Target, a DUF86 domain-containing protein from an Actinomycetes bacterium: MAEERLILDYLQDILDAMAKARAFLGNMDRREFEQDERTSYAVIRALEVAGEAARHIPEEIVKRYPKIPWSDMIGMRNVLIHDYIEVDLEAVWLTVKDDLPEAEEEIKRTIEELSDD

Starting antibody Fv, heavy (HC) and light (LC) variable domains: VH: DVQLQESGPSLVKPSQTLSLTCSVTGDSVSSSRWSWIRKFPGNRLEYMGFVNKKGETAYNPSLKSRISITRDTSKNQYYLDLNSVTTEDTATYYCANTKKNYWGQGTLVTVSA VL: DIVLTQSPATLSVTPGNSVSLSCRASQSVYKLLHWYQQKSHESPRLLIKYISRSVSGIPSRFSGSGSGTDFTLSINSVETEDFGMYFCQQSSLFPHTFGGGTKLEIK

Predicted starting complex, target first:
């Protein structure tokens, strides 16, 4: 009950952060994104938040929902915090454009399933 | 088309400074990150360091007190200085932009008495 | 530093056969793992970026896969022009590092 409520809060934090990353990027192409420092900082911060929240998900839930890319979210956060001087903005852009839409759908499904319990 | 060309001495004596120039045509030295990478005998590659578009540098810790990377935006060149060389610094030296996948042809520098 | 361990050190193959080259990282490199080919007296040539992303001008017989710490370069139907050295390279943590290489040679 209380533990499940905390898990749902972390899942919602992940979902919100992913939605923010996509919204901040908008329709920018890769070249525009790499040249827009304000937007890239905002997207990077959103991805860090998503990965930090993912670190709090219990292993039981991680194993139960293997379609969610838990290790990739945590890995992206770790790369972003360690490589502050020259963040790979192409990798960031690719993550938002190619990986987040599917991950967002899986997180939504997981929240619905756990909420029905 | 973008071309990178290394130039400098092919022979340097121990304890001297190895100085190389990378001339860039078709792109601007000030618009991207530019690197030096070397390949030792035996096919081991080492990332030496870079200078980015803001002029900030980062160096491999194995080289930190010996290496300097600088640039001249008016000549569209960037440079490697490696101080106090030994025979272990004998290698083929490449200038490169790994983000854009540009590589020079490489220049062999031999360190020998 | 992140250590990249490539195996095998040498791989002998008959042209027309397929091969897989392994790269293992000492810690997670996320998706920041790239593959290069280098032939004698040539500059490194980027084959695959970000684990599996194609590079313009590279034949489709080259493909990459893997995640986290364990990565594979696959060459489907090796051609005689493919013989040479292959390196993996990580860009997740400075200094960026290269693997020790795999030599692909004719059997």
């Amino acid at each position: 009950m209380a533990e499940e409520r905390l898990i749902l809060d972390y899942l919602q934090d992940i979902l919100d952060a992913m939605a923010k990353a996509r919204a901040f990027l908008g329709n920018m192409d890769r070249r525009e994104f790499e040249q827009d420092e304000r937007t890239s900082y905002a997207v990077i911060r959103a991805l860090e938040v998503a990965g930090e929240a993912a670190r709090h998900i219990p292993e039981e839930i991680v194993k139960r929902y293997p379609k969610i890319p838990w290790s990739d979210m945590i890995g992206m956060r770790n790369v972003l915090i360690h490589d502050y001087i020259e963040v790979d903005l192409e990798a960031v852009w690719l993550t938002v454009k190619d990986d987040l839409p599917e991950a967002e759908e899986e997180i939504k499904r997981t929240i619905e399933e756990l909420s029905d319990d | 088309d973008v071309q990178l060309q290394e130039s400098g001495p092919s022979l340097v004596k121990p304890s001297q400074t190895l100085s190389l120039t990378c001339s860039v045509t078709g792109d601007s030295v000030s618009s991207s990150r530019w690197s030096w990478i070397r390949k030792f005998p035996g096919n081991r590659l080492e990332y030496m360091g870079f200078v980015n578009k803001k002029g900030e540098t980062a160096y491999n810790p194995s080289l930190k007190s010996r290496i300097s990377i600088t640039r001249d935006t008016s000549k569209n060149q960037y440079y490697l200085d490696l101080n106090s060389v030994t025979t272990e610094d004998t290698a083929t030296y490449y200038c490169a932009n790994t983000k854009k996948n540009y590589w020079g042809q490489g220049t062999l520098v031999t360190v020998s008495a | 530093d992140i250590v990249l361990t490539q195996s095998p050190a040498t791989l002998s193959v008959t042209p027309g056969n397929s091969v897989s080259l392994s790269c293992r990282a000492s810690q997670s490199v996320y998706k920041l793992l790239h593959w290069y080919q280098q032939k004698s007296h040539e500059s490194p040539r980027l084959l695959i970026k970000y684990i599996s992303r194609s590079v313009s001008g590279i034949p489709s017989r080259f493909s990459g896969s893997g995640s986290g710490t364990d990565f594979t370069l696959s060459i489907n139907s090796v051609e005689t022009e493919d013989f040479g050295m292959y390196f993996c390279q990580q860009s997740s943590l400075f200094p960026h590092t290269f693997g020790g290489g795999t030599k692909l040679e004719i059997k």

The site comprised an acidic target loop, Asp83 to Asp88, and its flanking helices, where Met76, Val79, Ala91 and Leu94 lay among further carboxylates. Numbering is sequential along each chain; binder residues are marked HC or LC, and unmarked residues are the target's. All structures and binding outcomes were computed, and none was checked by experiment.

The first step swapped LC tyrosine 30 to isoleucine, LC serine 92 to alanine and LC histidine 96 to tyrosine. LC Tyr30 had rested on Asp72 and Met76 and hydrogen-bonded to Thr95, LC Ser92 had grazed Val79 and Asp83, and LC His96 had no stable partner. The set was predicted to be tolerated, without gain, so the starting design stayed. LC Ile30 lay against Asp72, Gly75 and Met76, suggesting that the Thr95 bond was dispensable.

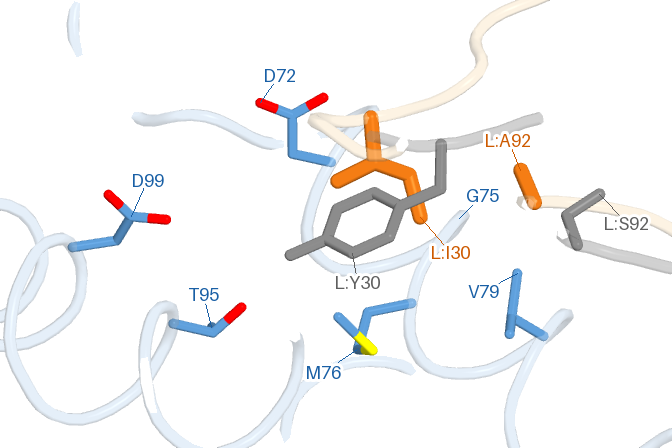
LC tyrosine 30 to isoleucine and LC serine 92 to alanine near Asp72, Met76 and Val79, with old side chains gray, new ones orange and target residues blue. Here and below, any dashes link polar atoms that lie close in one sampled model; the description keeps to bonds found in a majority of the models.

Next came HC phenylalanine 50 to asparagine, HC lysine 54 to arginine and LC lysine 31 to glutamate. The old residues had, respectively, leaned on Glu86 and formed salt bridges with Glu37 and Asp99. Predicted binding was far weaker. No reliable complex emerged, though a carboxylate facing Asp99 plausibly caused repulsion.

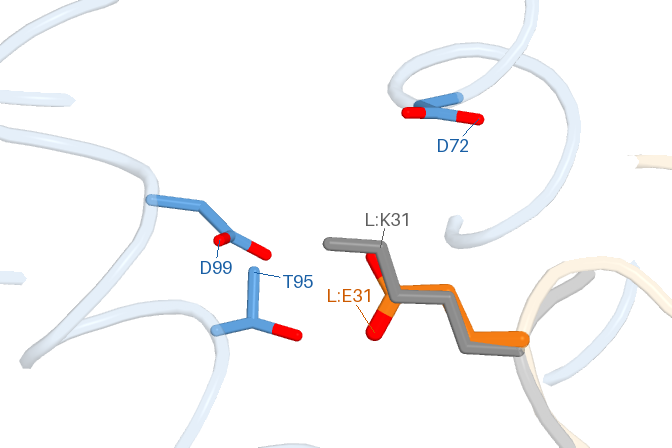
LC lysine 31 to glutamate near Asp72, Thr95 and Asp99, overlaid on the earlier pose.

The third step combined LC tyrosine 30 to histidine, LC lysine 31 to glutamate and LC tyrosine 50 to asparagine. The first two had held the helices at Asp72 and Asp99; LC Tyr50, in CDR-L2, had hydrogen-bonded to Asp88 and Glu90 and covered Ala91 and Leu94. This was predicted to be severely damaging. The placement was uncertain, but charge reversal and loss of a broad ring were both likely causes.

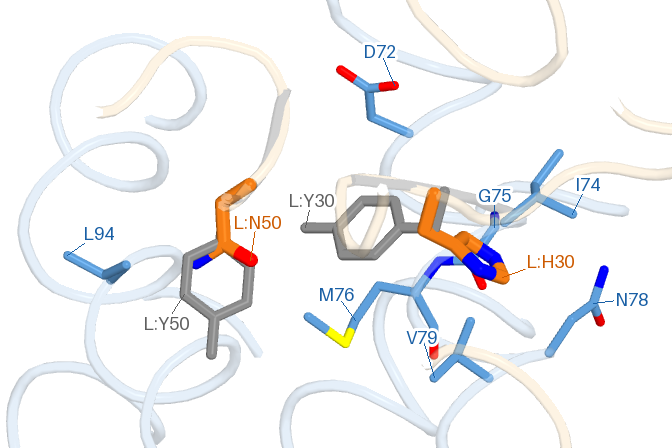
LC tyrosine 30 to histidine and LC tyrosine 50 to asparagine near Asp72, Met76 and Leu94, overlaid on the earlier pose.

HC arginine 33 to serine replaced a residue lying against Glu86. With it came LC serine 52 to lysine, at a position without steady contact, and LC serine 92 to alanine, near Val79 and Asp83. Predicted binding was stronger, and this became the best design so far. HC Ser33 only brushed Glu86, but HC Asn52 gained a hydrogen bond to the Ile85 backbone and LC Leu93 met His82. The smaller side chain may have let the target loop settle closer.

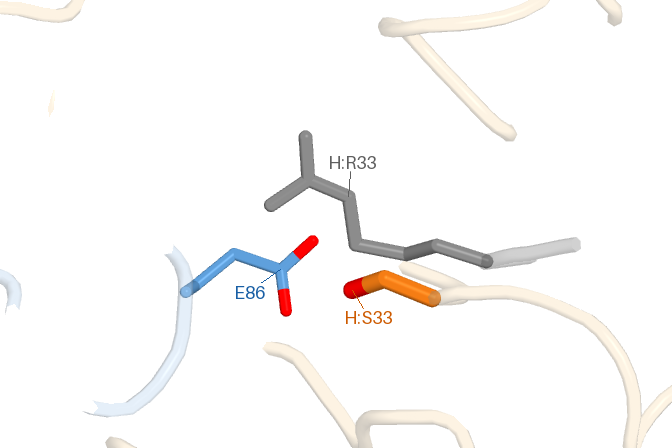
HC arginine 33 to serine beside Glu86.

Step five swapped LC tyrosine 30 to phenylalanine, LC lysine 31 to histidine and LC phenylalanine 94 to alanine. The first two had bonded to Thr95 and Asp99, and the third had skimmed Asp83. Binding was predicted to be weaker. LC Phe30 kept its packing, the LC Ala94 backbone bonded to Asp83, and LC His31 hydrogen-bonded to Asp72 and Asp99. A largely neutral histidine was probably a poor substitute for a salt bridge.

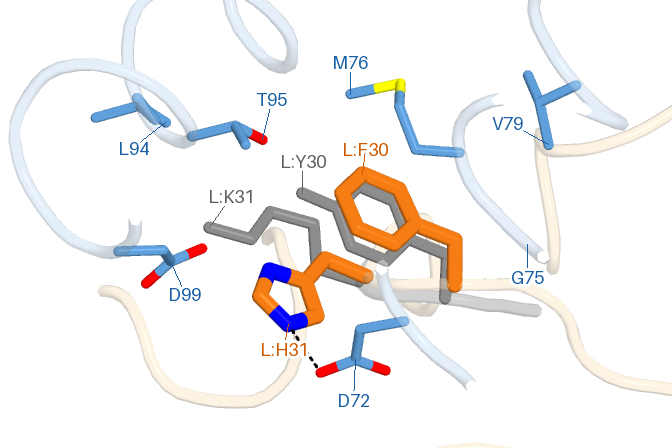
LC tyrosine 30 to phenylalanine and LC lysine 31 to histidine near Asp72, Thr95 and Asp99.

HC alanine 58 to lysine, HC lysine 99 to arginine and LC tyrosine 30 to isoleucine followed. HC Ala58 had just reached Ile85, HC Lys99 had engaged Glu86 and the Val87 backbone, and LC Tyr30 had spanned Asp72, Met76 and Thr95. The combination was predicted to be advantageous and was carried forward. HC Lys58 paired with Asp83 and lay along Ile85, HC Arg99 bridged Glu86 and Asp88, and LC Ile30 sat on Asp72 and Gly75. Better charge pairing with the acidic loop seemed the likeliest explanation.

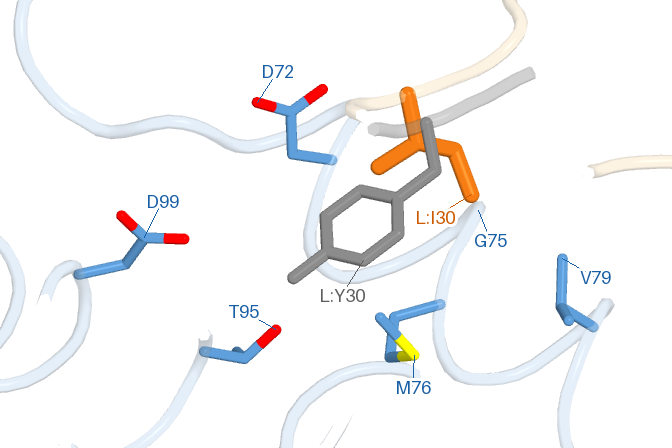
LC tyrosine 30 to isoleucine near Asp72, Gly75 and Met76.

The seventh step made the swaps HC phenylalanine 50 to leucine, HC arginine 99 to tyrosine and LC tyrosine 50 to tryptophan. The originals had contacted Ile85 and Glu86, Glu86 and Asp88, and the patch from Asp88 to Leu94, respectively. Predicted binding became much weaker. Without a trustworthy model, lost salt bridges and an oversized ring remained only possible reasons.

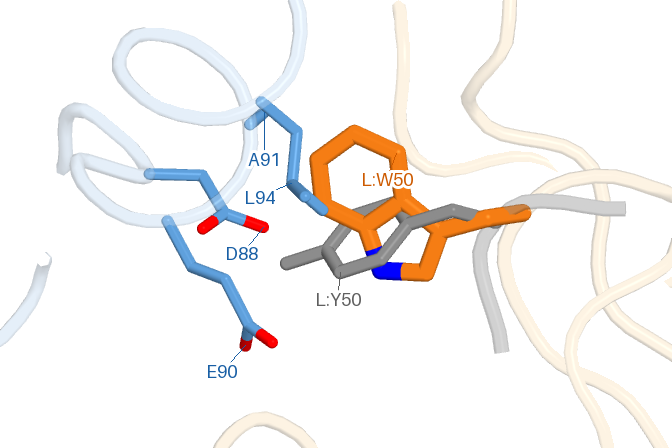
LC tyrosine 50 to tryptophan near Asp88, Glu90, Ala91 and Leu94.

HC arginine 99 to proline, at the Glu86 and Asp88 salt bridges, came with LC isoleucine 30 to leucine, over Asp72 and Gly75, and LC leucine 32 to proline, over Val79. The predicted damage was large. LC Leu30 added Met76, but HC Pro99 held nothing steadily and LC Pro32 met Ala91 instead of Val79. Besides removing charge, the prolines may have distorted their loops.

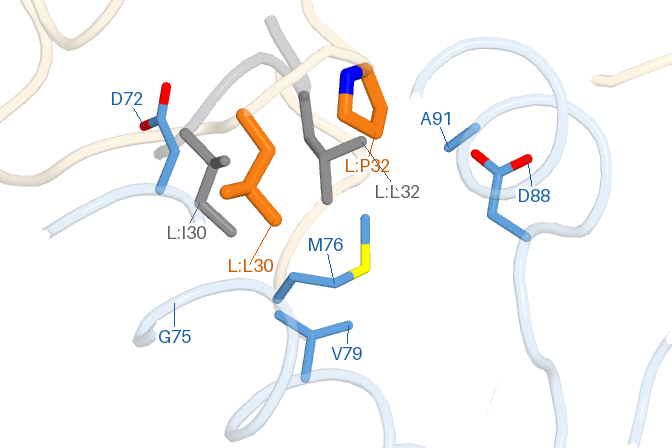
LC isoleucine 30 to leucine and LC leucine 32 to proline near Met76, Val79 and Ala91.

Step nine tried HC phenylalanine 50 to tyrosine, LC isoleucine 30 to valine and LC leucine 32 to glutamate, where the old residues had touched Ile85 and Glu86, Asp72 and Gly75, and Val79. Weaker binding was predicted. LC Val30 shifted to Gly75 and Met76, while HC Tyr50 and HC Asn52 both lost Ile85. LC Glu32 sat close to Asp88, probably bringing repulsion where a hydrophobic contact had been.

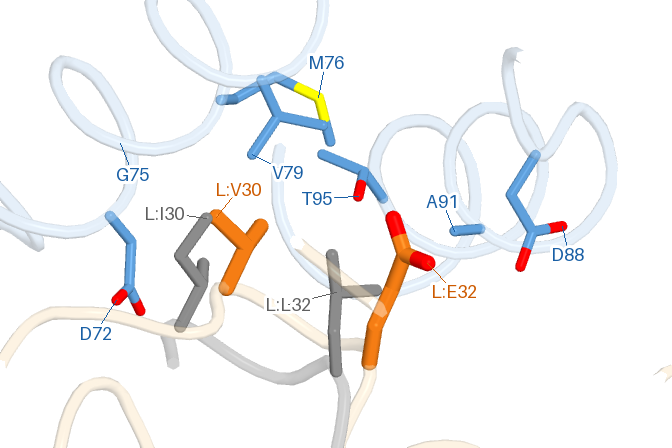
LC isoleucine 30 to valine and LC leucine 32 to glutamate near Gly75, Val79 and Asp88.

LC lysine 31 to histidine, LC leucine 32 to alanine and LC tyrosine 50 to phenylalanine then altered the partners of Asp99, Val79 and Asp88. Predicted binding was far weaker. LC His31 hydrogen-bonded to Asp99, and LC Ala32 fell short of the target. LC Phe50 preserved the ring's packing but could not bond to Asp88, which also lost its salt bridge to HC Arg99. Ring packing alone apparently could not offset these losses.

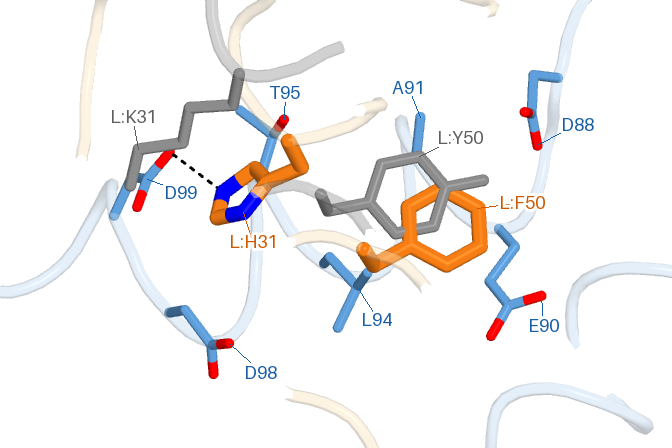
LC tyrosine 50 to phenylalanine and LC lysine 31 to histidine near Asp88, Leu94 and Asp99.

The eleventh step joined HC asparagine 101 to aspartate, LC arginine 53 to isoleucine and LC phenylalanine 94 to arginine. Of the old residues only LC Arg53 had steady contacts, lying on Leu94 and pairing with Asp98. Stronger binding was predicted, making this the best design so far. LC Ile53 kept Leu94, HC Asp101 made no lasting contact, and LC Arg94 took over the Asp83 salt bridge from HC Lys58. The CDR-L3 arginine may have been better placed for that role.

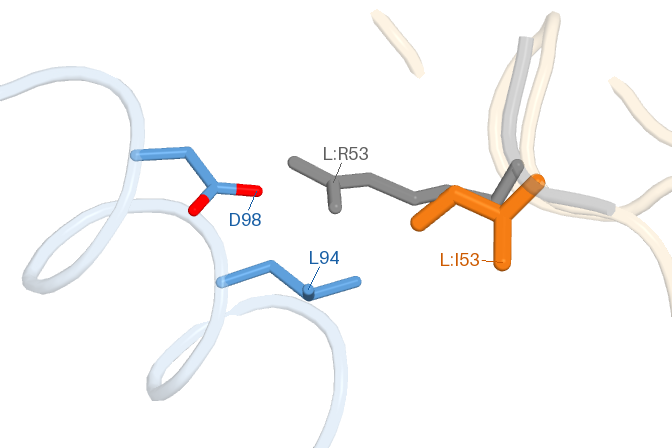
LC arginine 53 to isoleucine beside Leu94 and Asp98.

HC phenylalanine 50 to methionine and HC arginine 99 to lysine changed residues facing the loop from Ile85 to Asp88, and LC isoleucine 30 to threonine changed the partner of Asp72 and Gly75. The set was predicted to be damaging. LC Thr30 kept those contacts, but HC Met50 lost Ile85, and HC Lys99 turned to Glu34 and Glu90, near the like-charged Arg30. Lysine had served in earlier designs, but here seemed to anchor the loop less well.

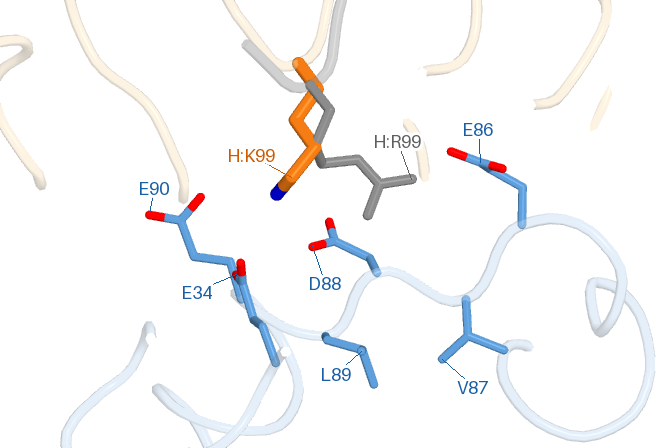
HC arginine 99 to lysine near Glu34, Glu86, Asp88 and Glu90.

Step thirteen swapped HC asparagine 52 to aspartate, LC isoleucine 30 to phenylalanine and LC lysine 31 to isoleucine. These had held the Ile85 backbone, Asp72 and Gly75, and Thr95 and Asp99, respectively. Predicted binding weakened sharply. LC Phe30 reached Met76 and Thr95, but HC Asp52 only grazed the loop and LC Ile31 moved to Ala91. Losing polar anchors at both ends of the site probably outweighed the added packing.

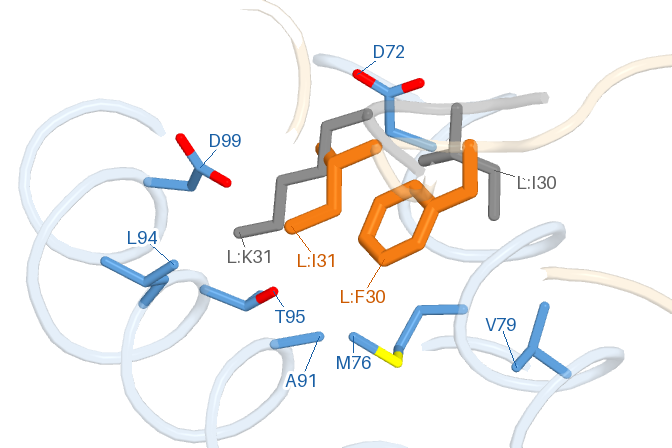
LC isoleucine 30 to phenylalanine and LC lysine 31 to isoleucine near Met76, Ala91 and Asp99.

LC isoleucine 30 to valine, again at Asp72 and Gly75, accompanied LC lysine 49 to glycine, at a framework salt bridge to Glu90, and LC isoleucine 53 to proline, at Leu94. Much weaker binding was predicted. LC Val30 retained its partners, whereas LC Gly49 and LC Pro53 had none, which pointed to the lost hold on Glu90 and Leu94.

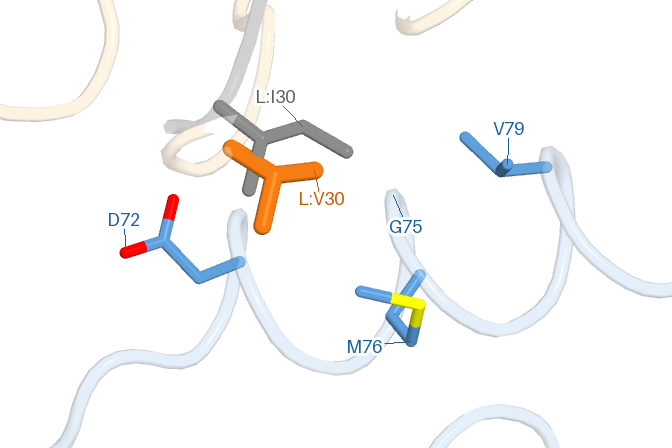
LC isoleucine 30 to valine near Asp72 and Gly75.

Then came HC glutamate 56 to threonine, LC tyrosine 50 to serine and LC isoleucine 53 to arginine. HC Glu56 had flanked Ile85, LC Tyr50 had covered Asp88 to Leu94, and LC Ile53 had met Leu94. These swaps were predicted to be highly damaging. LC Arg53 recovered Asp98, but HC Thr56 and LC Ser50 scarcely reached the target. Since LC Arg53 had worked earlier, the missing ring was the stronger suspect.

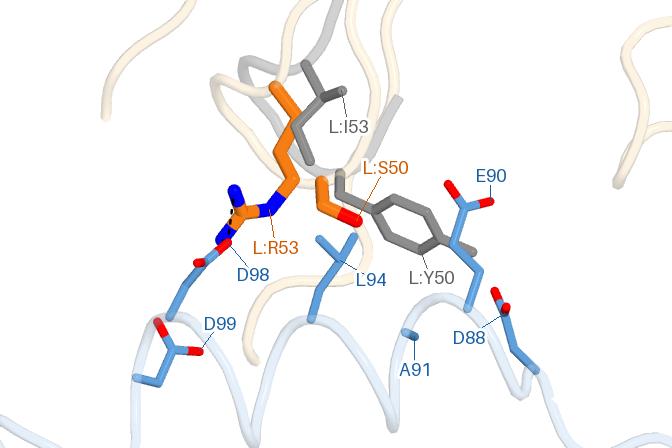
LC tyrosine 50 to serine and LC isoleucine 53 to arginine near Asp88, Leu94 and Asp98.

Step sixteen brought HC asparagine 52 to arginine, LC isoleucine 53 to valine and LC alanine 92 to asparagine, replacing the Ile85 backbone bond, a Leu94 contact and a faint touch on Val79. Binding was predicted to be far weaker. No dependable arrangement was found to explain it, although arginine may have been too long for the spot beside Ile85.

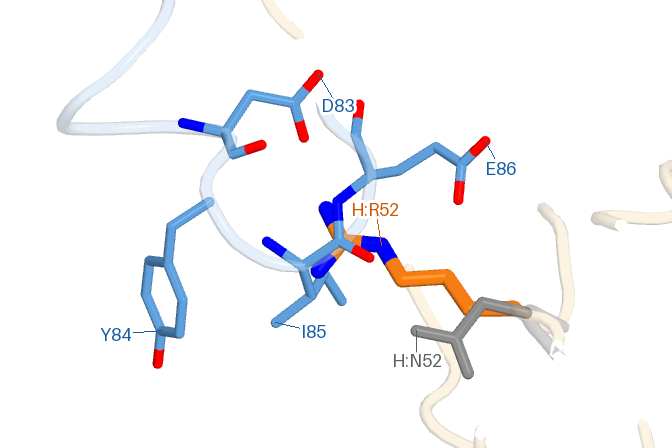
HC asparagine 52 to arginine near Asp83, Ile85 and Glu86, overlaid on the earlier pose.

HC glutamate 56 to lysine, LC isoleucine 53 to glutamine and LC arginine 94 to leucine changed the partners of Ile85, Leu94 and Asp83. Predicted binding was weaker. The first two kept their contacts, but LC Leu94 merely brushed Asp83 and LC Lys31 left Thr95. The missing Asp83 salt bridge was a likely cost.

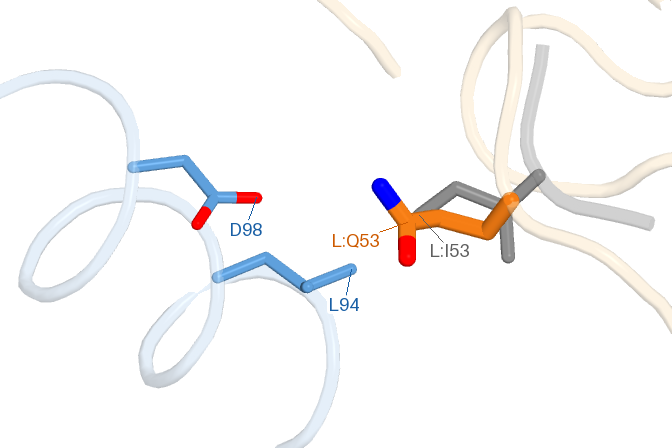
LC isoleucine 53 to glutamine beside Leu94 and Asp98.

Step eighteen swapped HC lysine 58 to glutamine, LC lysine 31 to arginine and LC arginine 94 to phenylalanine. HC Lys58 had skirted His82 and Ile85, LC Lys31 had bound Thr95 and Asp99, and LC Arg94 had paired with Asp83. This was predicted to be damaging. LC Arg31 kept Asp99 but traded Thr95 for Leu94, and HC Ser33 lost a hydrogen bond to Glu86. Neither HC Gln58 nor LC Phe94 could balance the charge of Asp83, which probably contributed.

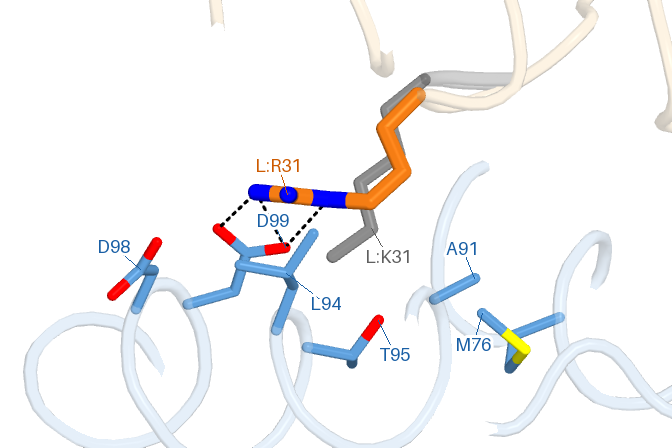
LC lysine 31 to arginine near Leu94, Thr95 and Asp99.

The best design overall came from step eleven, with a confidently modelled interface and far stronger predicted binding than the start. It carried HC Ser33, HC Lys58, HC Arg99 and HC Asp101, together with LC Ile30, LC Lys52, LC Ile53, LC Ala92 and LC Arg94.

Its sequence: VH: DVQLQESGPSLVKPSQTLSLTCSVTGDSVSSSSWSWIRKFPGNRLEYMGFVNKKGETKYNPSLKSRISITRDTSKNQYYLDLNSVTTEDTATYYCANTRKDYWGQGTLVTVSA VL: DIVLTQSPATLSVTPGNSVSLSCRASQSVIKLLHWYQQKSHESPRLLIKYIKISVSGIPSRFSGSGSGTDFTLSINSVETEDFGMYFCQQSALRPHTFGGGTKLEIK

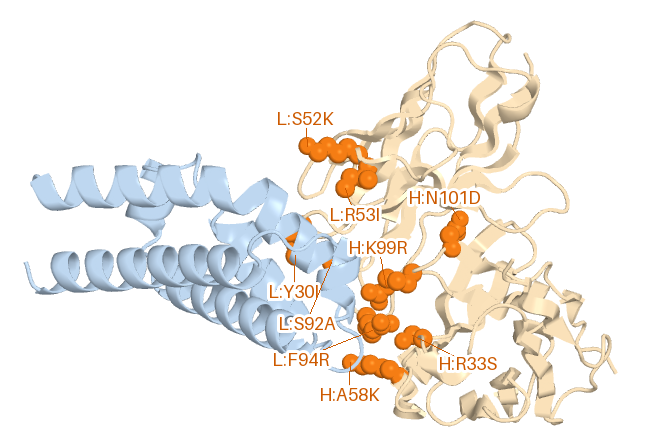
The whole final complex, with the target pale blue, the binder pale orange and side chains that differ from the start as orange spheres.

Because swaps always came in groups, no single residue's contribution was isolated. Taken together, the predictions favored positive side chains facing the target's carboxylates: LC Arg94 at Asp83, HC Arg99 at Glu86 and Asp88, LC Lys49 at Glu90 and LC Lys31 at Asp99. They favored LC Tyr50, with its ring over Ala91 and Leu94 and its hydroxyl at Asp88, supported by aliphatic LC Leu32 on Val79 and LC Ile53 on Leu94. At the loop they favored HC Phe50 against Ile85, a compact amide at HC Asn52 for the backbone and a small HC Ser33 beside Glu86. LC position 30 appeared more forgiving, accepting tyrosine or isoleucine. They disfavored designs with acidic residues at LC 31, LC 32 or HC 52, prolines in the contacting loops, neutral replacements for the retained salt bridges, or any tested substitute for LC Tyr50 or HC Phe50.